# Designing a minibinder against ImmR

The surface this binder covers combines short helical stretches with the loops around them and part of the target's N-terminal segment. The target is the HTH-type transcriptional regulator ImmR from Urbifossiella limnaea, possibly just one domain of it, and the binder is a helical protein of 93 residues. Every structure and outcome here is a computed prediction, with no experiment behind it.

Target sequence: MVIVAKRKIRLWSGARLRTLREGAGYTQAELAAAVGIYPHEVSNYERGKTEPSFSVLVRIAEALRVSLSDFAPTGDGRIDEGGE

Starting binder: SSKSLKELIEEKKKDWEEITKYIEKKLGKRAEEPIKELNKILDKVAKGEISSEEEVEEAAERGLEILIKHFDEAIAAILLMFFLRYLRALAEQ

In silico complex, binder last:
């Protein structure tokens, strides 16, 4: 979470990753294998300890058959200064 | 396993270049101007022309304003993530 223009903005949602992974039927280990990373890296992303690089995020999106925009936190209304 | 600041900056630069290229490919010409403006901000920080904590915060705010003005909220949020990661790495040099 960072403060920009006096508002708090969530840059990465590990919970969103977990939801998408579980919806696709993957364990953390299975997603890690599909992406070419270690299971603890997936766990860290989901807990918000680390954020994936762009190349890793793309491979995650491909493995889960979702778009990059599905990782945006806007689905829970957290970014709303001025709206869309 | 610990990375130098120089290595971290190069990683964040690569991420930023990859996502902006991806967005330019996806959205075409309408993404070119805002990405060019964001790159100007990052270049000033890289050159030390923006260096104080206050100046870096103002740069982050300007970056958010550009993103919100030109992109959907979802795309703006993803771009902001990589913009801020690179901006902050540059600010630590």
């Amino acid at each position: 979470m960072v403060i920009v223009a006096k508002r708090k903005i969530r840059l990465w949602s590990g919970a969103r990753l977990r939801t998408l992974r579980e919806g696709a039927g993957y364990t953390q280990a299975e997603l890690a294998a599909a992406v070419g990373i270690y299971p603890h890296e997936v766990s860290n992303y989901e807990r918000g300890k680390t954020e994936p690089s762009f190349s890793v995020l793309v491979r995650i999106a491909e493995a889960l058959r979702v778009s990059l925009s599905d990782f945006a936190p806007t689905g829970d209304g957290r970014i709303d200064e001025g709206g869309e | 396993s610990s990375k130098s600041l120089k290595e971290l900056i190069e990683e964040k630069k690569k991420d930023w270049e990859e996502i902006t290229k991806y967005i330019e490919k996806k959205l075409g010409k309408r993404a070119e101007e805002p990405i060019k403006e964001l790159n100007k901000i990052l270049d000033k920080v890289a050159k030390g022309e923006i260096s104080s904590e206050e100046e870096v915060e103002e740069a982050a705010e300007r970056g958010l304003e550009i993103l919100i003005k030109h992109f959907d909220e979802a795309i703006a949020a993803i771009l902001l993530m990589f913009f801020l990661r690179y901006l902050r790495a540059l600010a630590e040099q």

Each variant is compared with its parent, the best design up to that point. All edits are to the binder.

## Helix 4 and the target's 51–57 segment

Is it correct to say that the F82Y variant outperforms the starting design? Yes, it is predicted to bind better. In helix 4, F82 rests against the target's S53, F54 and L57. Tyrosine keeps those contacts and adds a hydrogen bond to the backbone of target P52, the likely source of the gain. Meanwhile, binder M81 reaches target E51, and binder L84 leaves target V2. F82Y is carried forward.

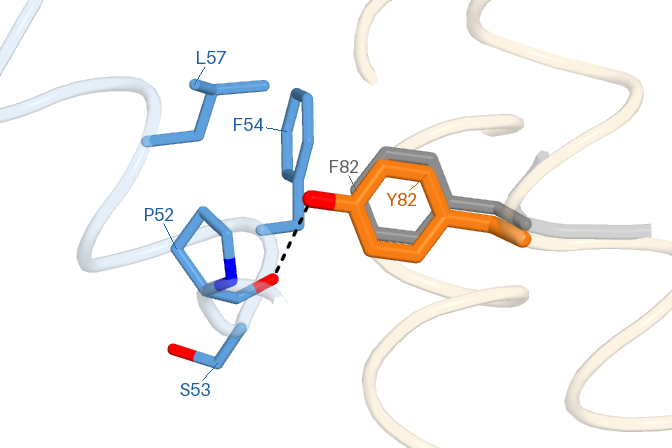
F82Y, with the old side chain in gray, the new one in orange and target P52, S53, F54 and L57 in blue. In every panel, a dashed line is a polar contact in that particular model; the text counts only contacts that most of the models share.

Is R85E a neutral change? No, it is predicted to be very detrimental. R85, also in helix 4, forms a salt bridge with target E51 and a hydrogen bond to the backbone of target P52. With glutamate, the binder cannot be placed reliably. Glutamate cannot donate that hydrogen bond, and its negative charge probably repels E51.

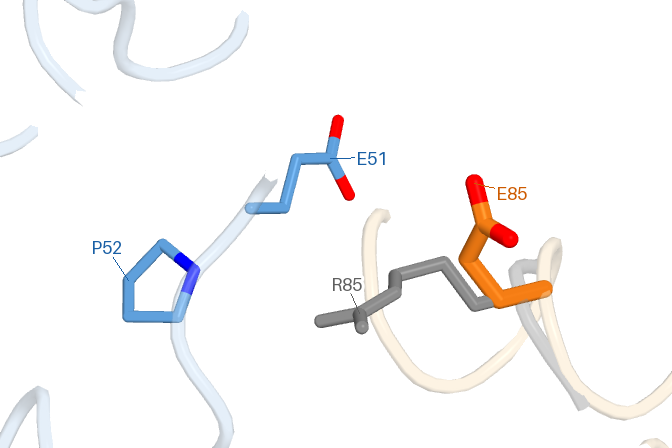
R85E with target E51 and P52.

## Helices 1 and 3 and the flanks of the site

Does L64K improve binding? No, predicted binding gets worse. L64 in helix 3 lies against the target's V4 and I9, whereas lysine only grazes target E81. Binder E57 picks up target I3, but binder E61 loses target A5 and binder M81 loses target E51. A charged side chain seems a poor substitute in these nonpolar surroundings.

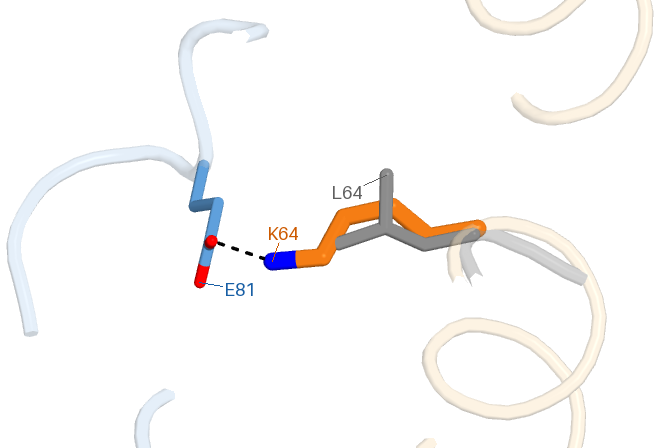
L64K with target E81, the old binder overlaid on the new pose.

Do I19A, Y22W and A77L together hurt or help? They help, according to the prediction. In helix 1, A19 still meets target F54, and W22 keeps the tyrosine's contacts with target F54 and L68. In helix 4, A77 only brushes target A72 and P73, while leucine settles against P73. Binder I78 trades target F71 for L68, and binder E18 loses F54.

The smaller residue at 19 may make room for the larger ring at 22, and leucine offers more nonpolar surface, but no single edit can be credited. All three join the parent.

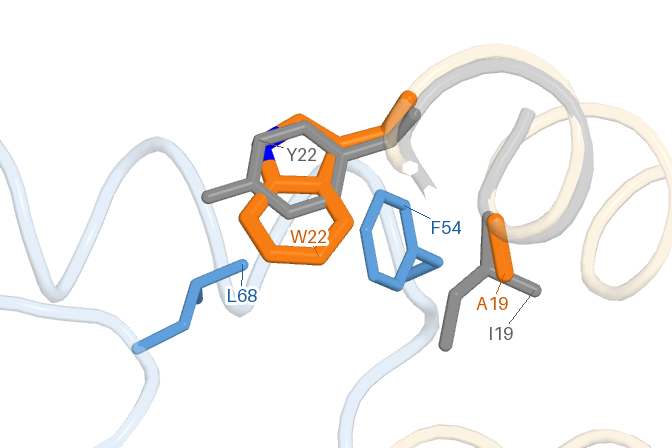
Y22W and I19A with target F54 and L68.

How would binding shift with E18P, E57Q and L80I? It would likely weaken sharply. Position 18 in helix 1 stays in faint contact with target F54 but leaves S55. Position 57 in helix 3 swaps a glancing touch on target A5 for one on I3. In helix 4, I80 only skims target L11, where leucine sits snugly. That looser fit may matter, as may proline's tendency to break a helix.

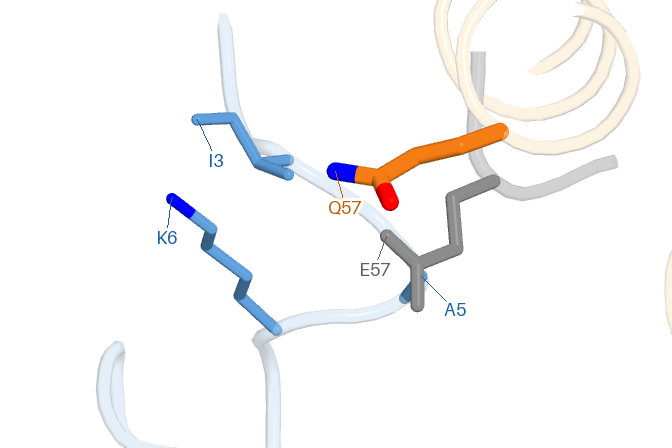
E57Q with target I3, A5 and K6.

Would D15E, E61F and L77I make the binder better? Probably not; its predicted binding is far worse. In the parent, D15 in helix 1 touches target S53 and hydrogen-bonds to the backbone of target F54. E61 in helix 3 meets target V4, and L77 meets target P73. The variant has no dependable pose, so the blame cannot be assigned, though glutamate may be too long for the bond that aspartate makes.

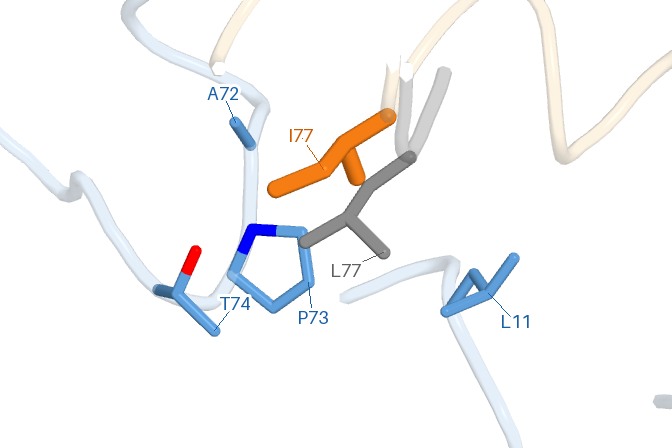
L77I with target L11, A72, P73 and T74.

Is it correct to say that T20S, K26E, E73R and L80M together outperform the parent? Yes, the variant is predicted to bind better. Positions 20 and 26 in helix 1 make no lasting contact with the target, before or after. In helix 4, R73 comes just within reach of target G75, and M80 keeps leucine's contact with target L11. Binder E18 regains target F54, while binder I78 loses target A72.

Arginine might suit the target's acidic tail, but no salt bridge appears, and the contacts do little to explain the gain. All four edits are carried forward.

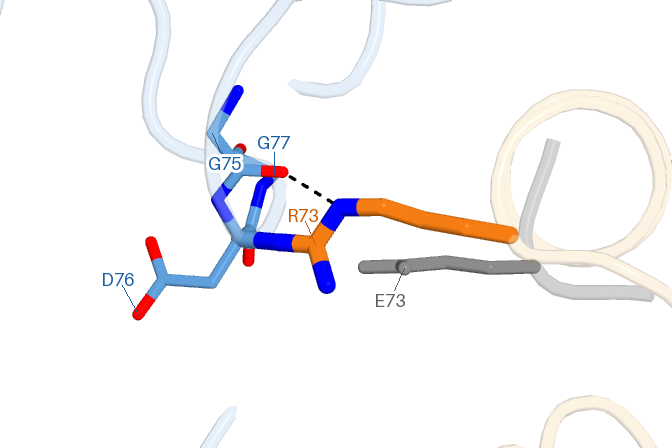
E73R with target G75, D76 and G77.

## Along the face of helix 4

Is Y82N neutral for binding? No, the prediction is far worse. Y82 supplies both the hydrogen bond to target P52 and a ring against target S53, F54 and L57. With asparagine, no convincing pose emerges. Although it can donate hydrogen bonds, it probably lacks the reach and the nonpolar bulk for this spot.

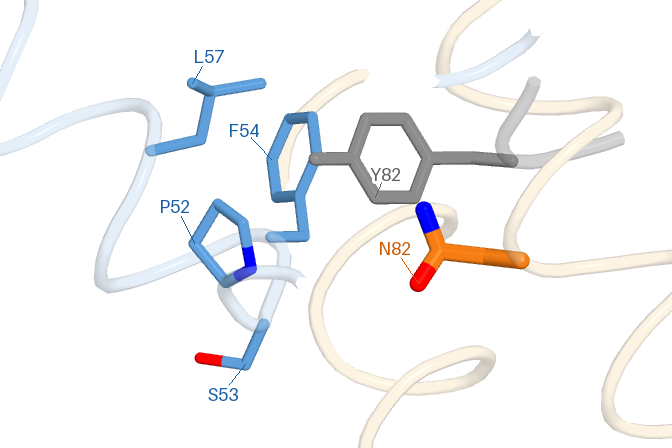
Y82N with target P52, S53, F54 and L57.

Do A19I, E57K, E61M and L77R improve binding? No, they are predicted to make it much worse. I19 touches target F54 just as alanine does. In helix 3, positions 57 and 61 give up their slight contacts with the target's N-terminal segment. L77, which in this parent leans on target L11, becomes an arginine that only brushes target L11, A72, P73 and D76. Exchanging nonpolar packing for a charge is one plausible cost.

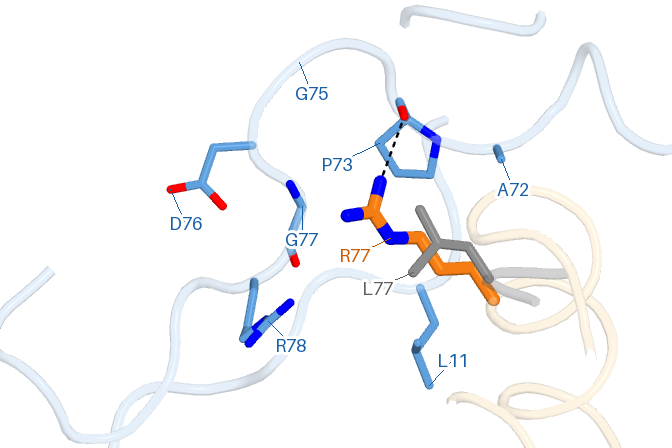
L77R with target L11, A72, P73 and D76.

Do E61V, R73E, M81F and L84F hurt or help? They hurt badly in the prediction. V61 and E73 remain at the fringe, near target V4 and G75 respectively. F81 keeps methionine's partners, target L11, W12 and E51, and F84 presses on target V2 and V4, where leucine only skims V4 and L11. These contacts do not explain the drop. Rigid rings may fit less well than flexible chains, or the charge reversal at 73 may contribute.

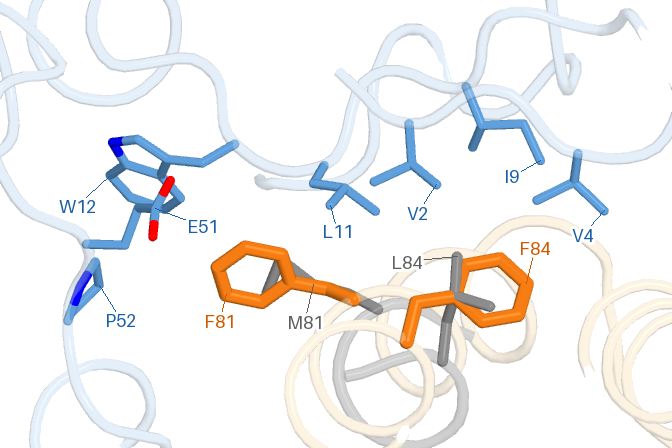
M81F and L84F with target V2, V4, L11, W12 and E51.

How would binding shift with A74V? It would likely weaken a great deal. A74 in helix 4 sits against target S69, and valine keeps that contact while adding target A72. An added contact need not be a favorable one. The space is probably tight enough that a branched side chain crowds the target, and valine is also less comfortable than alanine in a helix.

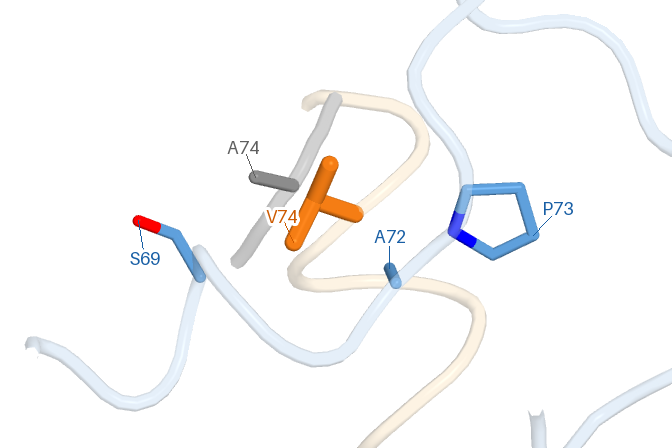
A74V with target S69, A72 and P73.

Would Y82I make the binder better? Probably not; predicted binding is worse. Isoleucine holds on to target F54 but loses S53, L57 and the hydrogen bond to P52. Binder E18 also slips off F54. The drop is smaller than with asparagine, which suggests that nonpolar bulk does part of tyrosine's job.

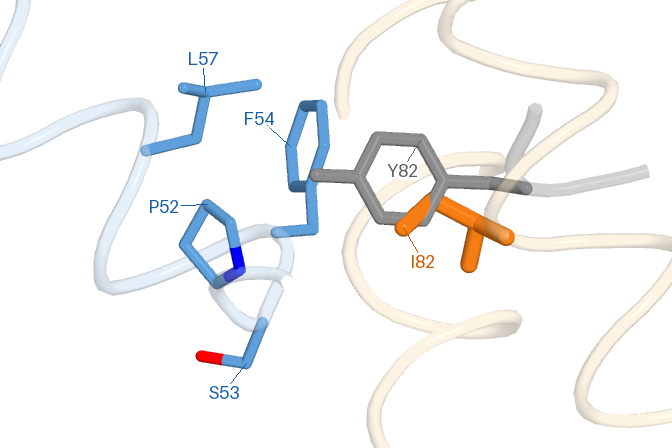
Y82I with target P52, S53, F54 and L57.

Is it correct to say that the variant with A19G, A60V and L77F outperforms the parent? No, it is predicted to fall far short. G19 hardly reaches target F54, which alanine contacts directly. V60 in helix 3 adds only a faint touch on target I3 to that on V4, and F77 keeps target L11 while adding P73. Binder Y82 loses target L57. Glycine may both thin the packing around F54 and loosen helix 1, though its effect is not isolated.

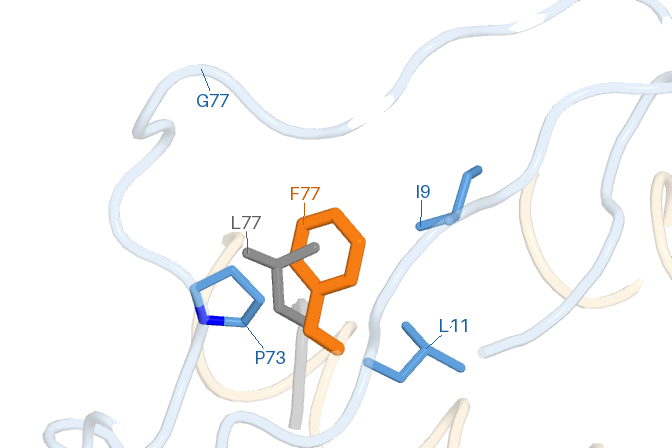
L77F with target I9, L11 and P73.

Are E61F, L77W, M81L and L84M neutral as a set? No, they are predicted to be strongly detrimental. F61 and M84 firm up weak contacts with target V4 and L11 respectively, and W77 spreads from target L11 to A72 and P73. L81, however, keeps only L11, losing methionine's contacts with target W12 and E51. That loss, or crowding by tryptophan, may outweigh the added packing.

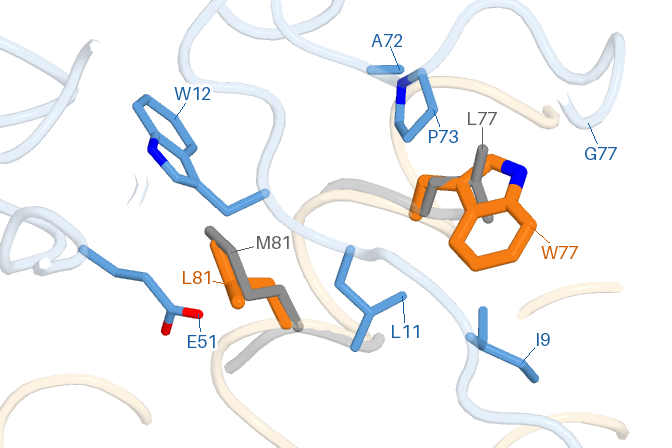
L77W and M81L with target L11, W12, E51, A72 and P73.

## Around the target's P52 and F54

Do W22Y, L67F, M80F and Y82F improve binding? No, they are predicted to make it worse. Y22 still meets target F54 and L68, position 67 in helix 3 stays clear of the target, and F80 adds target V4 to L11. Binder I75 and I78 gain target L68 and A72 respectively, while binder M81 loses target W12. F82 preserves the ring contacts but cannot hydrogen-bond to target P52, a likely cost given the result for F82Y alone.

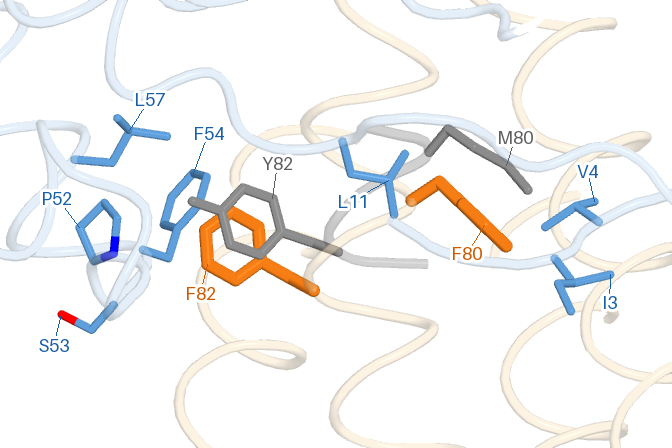
Y82F and M80F with target V4, L11, P52, S53, F54 and L57.

Do L64K, R73E, Y82W and R85Y hurt or help? They are predicted to hurt severely. Position 64 is by now off the interface with either side chain, and position 73 loses its light touch on target G75. W82 lies against target P52, S53 and F54 but no longer reaches L57. Y85 meets target L11 and E51 and bonds to the backbone of target W12.

Neither 82 nor 85 now hydrogen-bonds to P52. The pose shifts, with binder M80 losing L11 and binder M81 losing W12 and E51, so the new rings may be unseating helix 4.

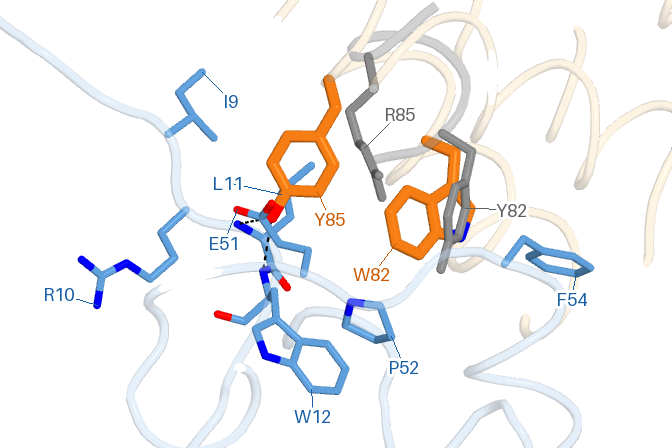
Y82W and R85Y with target L11, W12, E51, P52 and F54.

How would binding shift with A19G, R73T, L77F and R85M? It would likely become much weaker. G19 again draws back from target F54, and T73 leaves target G75. This time F77 loses target L11 and only grazes A72. M85 lies against target E51, which binder M81 gives up, but it cannot make arginine's hydrogen bond to target P52. Several losses coincide, and any could contribute.

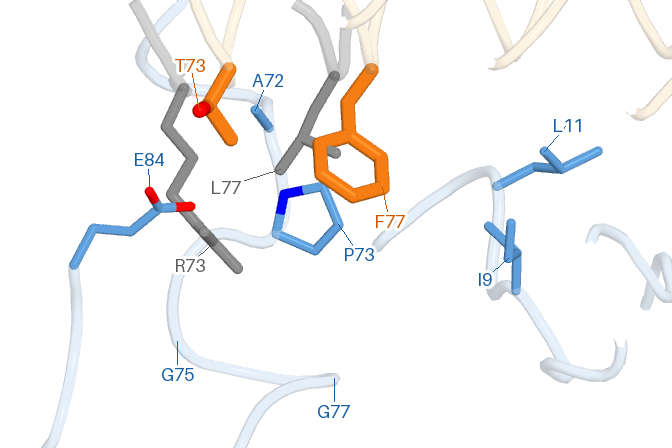
L77F and R73T with target L11, A72, P73 and G75.

Would R30K, R73P and Y82F make the binder better? Probably not; the prediction is worse. Position 30 in helix 2 is away from the target either way, and position 73 loses its slight contact with target G75. Binder I78 gains target A72, and binder R85 takes over packing against target E51 from binder M81. F82 again keeps its ring contacts without the hydrogen bond to target P52, consistent with a useful role for the hydroxyl.

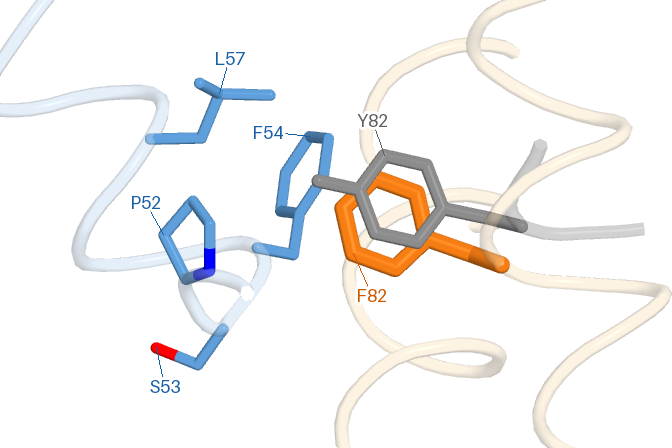
Y82F with target P52, S53, F54 and L57.

Is it correct to say that D15E, L84A and R88K together outperform the parent? No, predicted binding is far poorer. E15 still touches target S53 but loses the hydrogen bond to the backbone of target F54. In helix 4, A84 meets target V2 in place of leucine's faint contacts with V4 and L11, and K88 loses arginine's slight touch on V4. Binder E18 gains a bond to the backbone of target S55, and binder I78 gains target A72, evidently without compensating. Aspartate's shorter length may matter, though D15E is never tried alone.

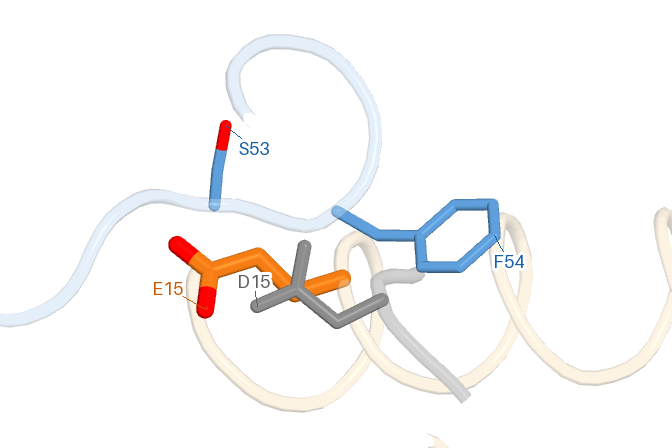
D15E with target S53 and F54.

## The whole interface

The best design carries F82Y, then I19A, Y22W and A77L, then T20S, K26E, E73R and L80M. It is predicted to bind far better than the starting design, and its interface is modelled with confidence.

Final binder: SSKSLKELIEEKKKDWEEASKWIEKELGKRAEEPIKELNKILDKVAKGEISSEEEVEEAAERGLEILIKHFDRAIALILMMYFLRYLRALAEQ

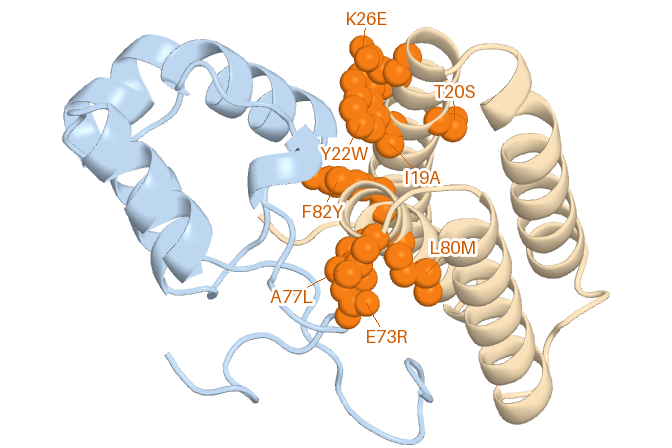
The final complex, with the target in pale blue, the binder in pale orange and side chains that differ from the start as orange spheres.

The predictions favor a binder that surrounds target F54 and hydrogen-bonds to the backbone nearby. Tyrosine at binder position 82 does both, with its ring against target S53, F54 and L57 and its hydroxyl bonded to P52. Binder R85 also bonds to P52, and binder D15 to F54. Binder E18, A19 and W22 complete the cover over F54, with W22 extending to target L68.

Along helix 4, they favor nonpolar side chains of moderate size. Binder L77, M80 and M81 gather around target L11, with M81 also reaching W12 and E51. Binder I78 meets target F71, and a small alanine at 74 fits against target S69.

Single edits argue against glutamate at 85, valine at 74, lysine at 64, and asparagine or isoleucine at 82. Glutamate at 15, proline at 18, glycine at 19, and rings or arginine at 77 are also suspect, though they appear only alongside other edits. Overall, the predictions favor preserving the backbone hydrogen bonds and a close fit over adding bulk to make more contacts.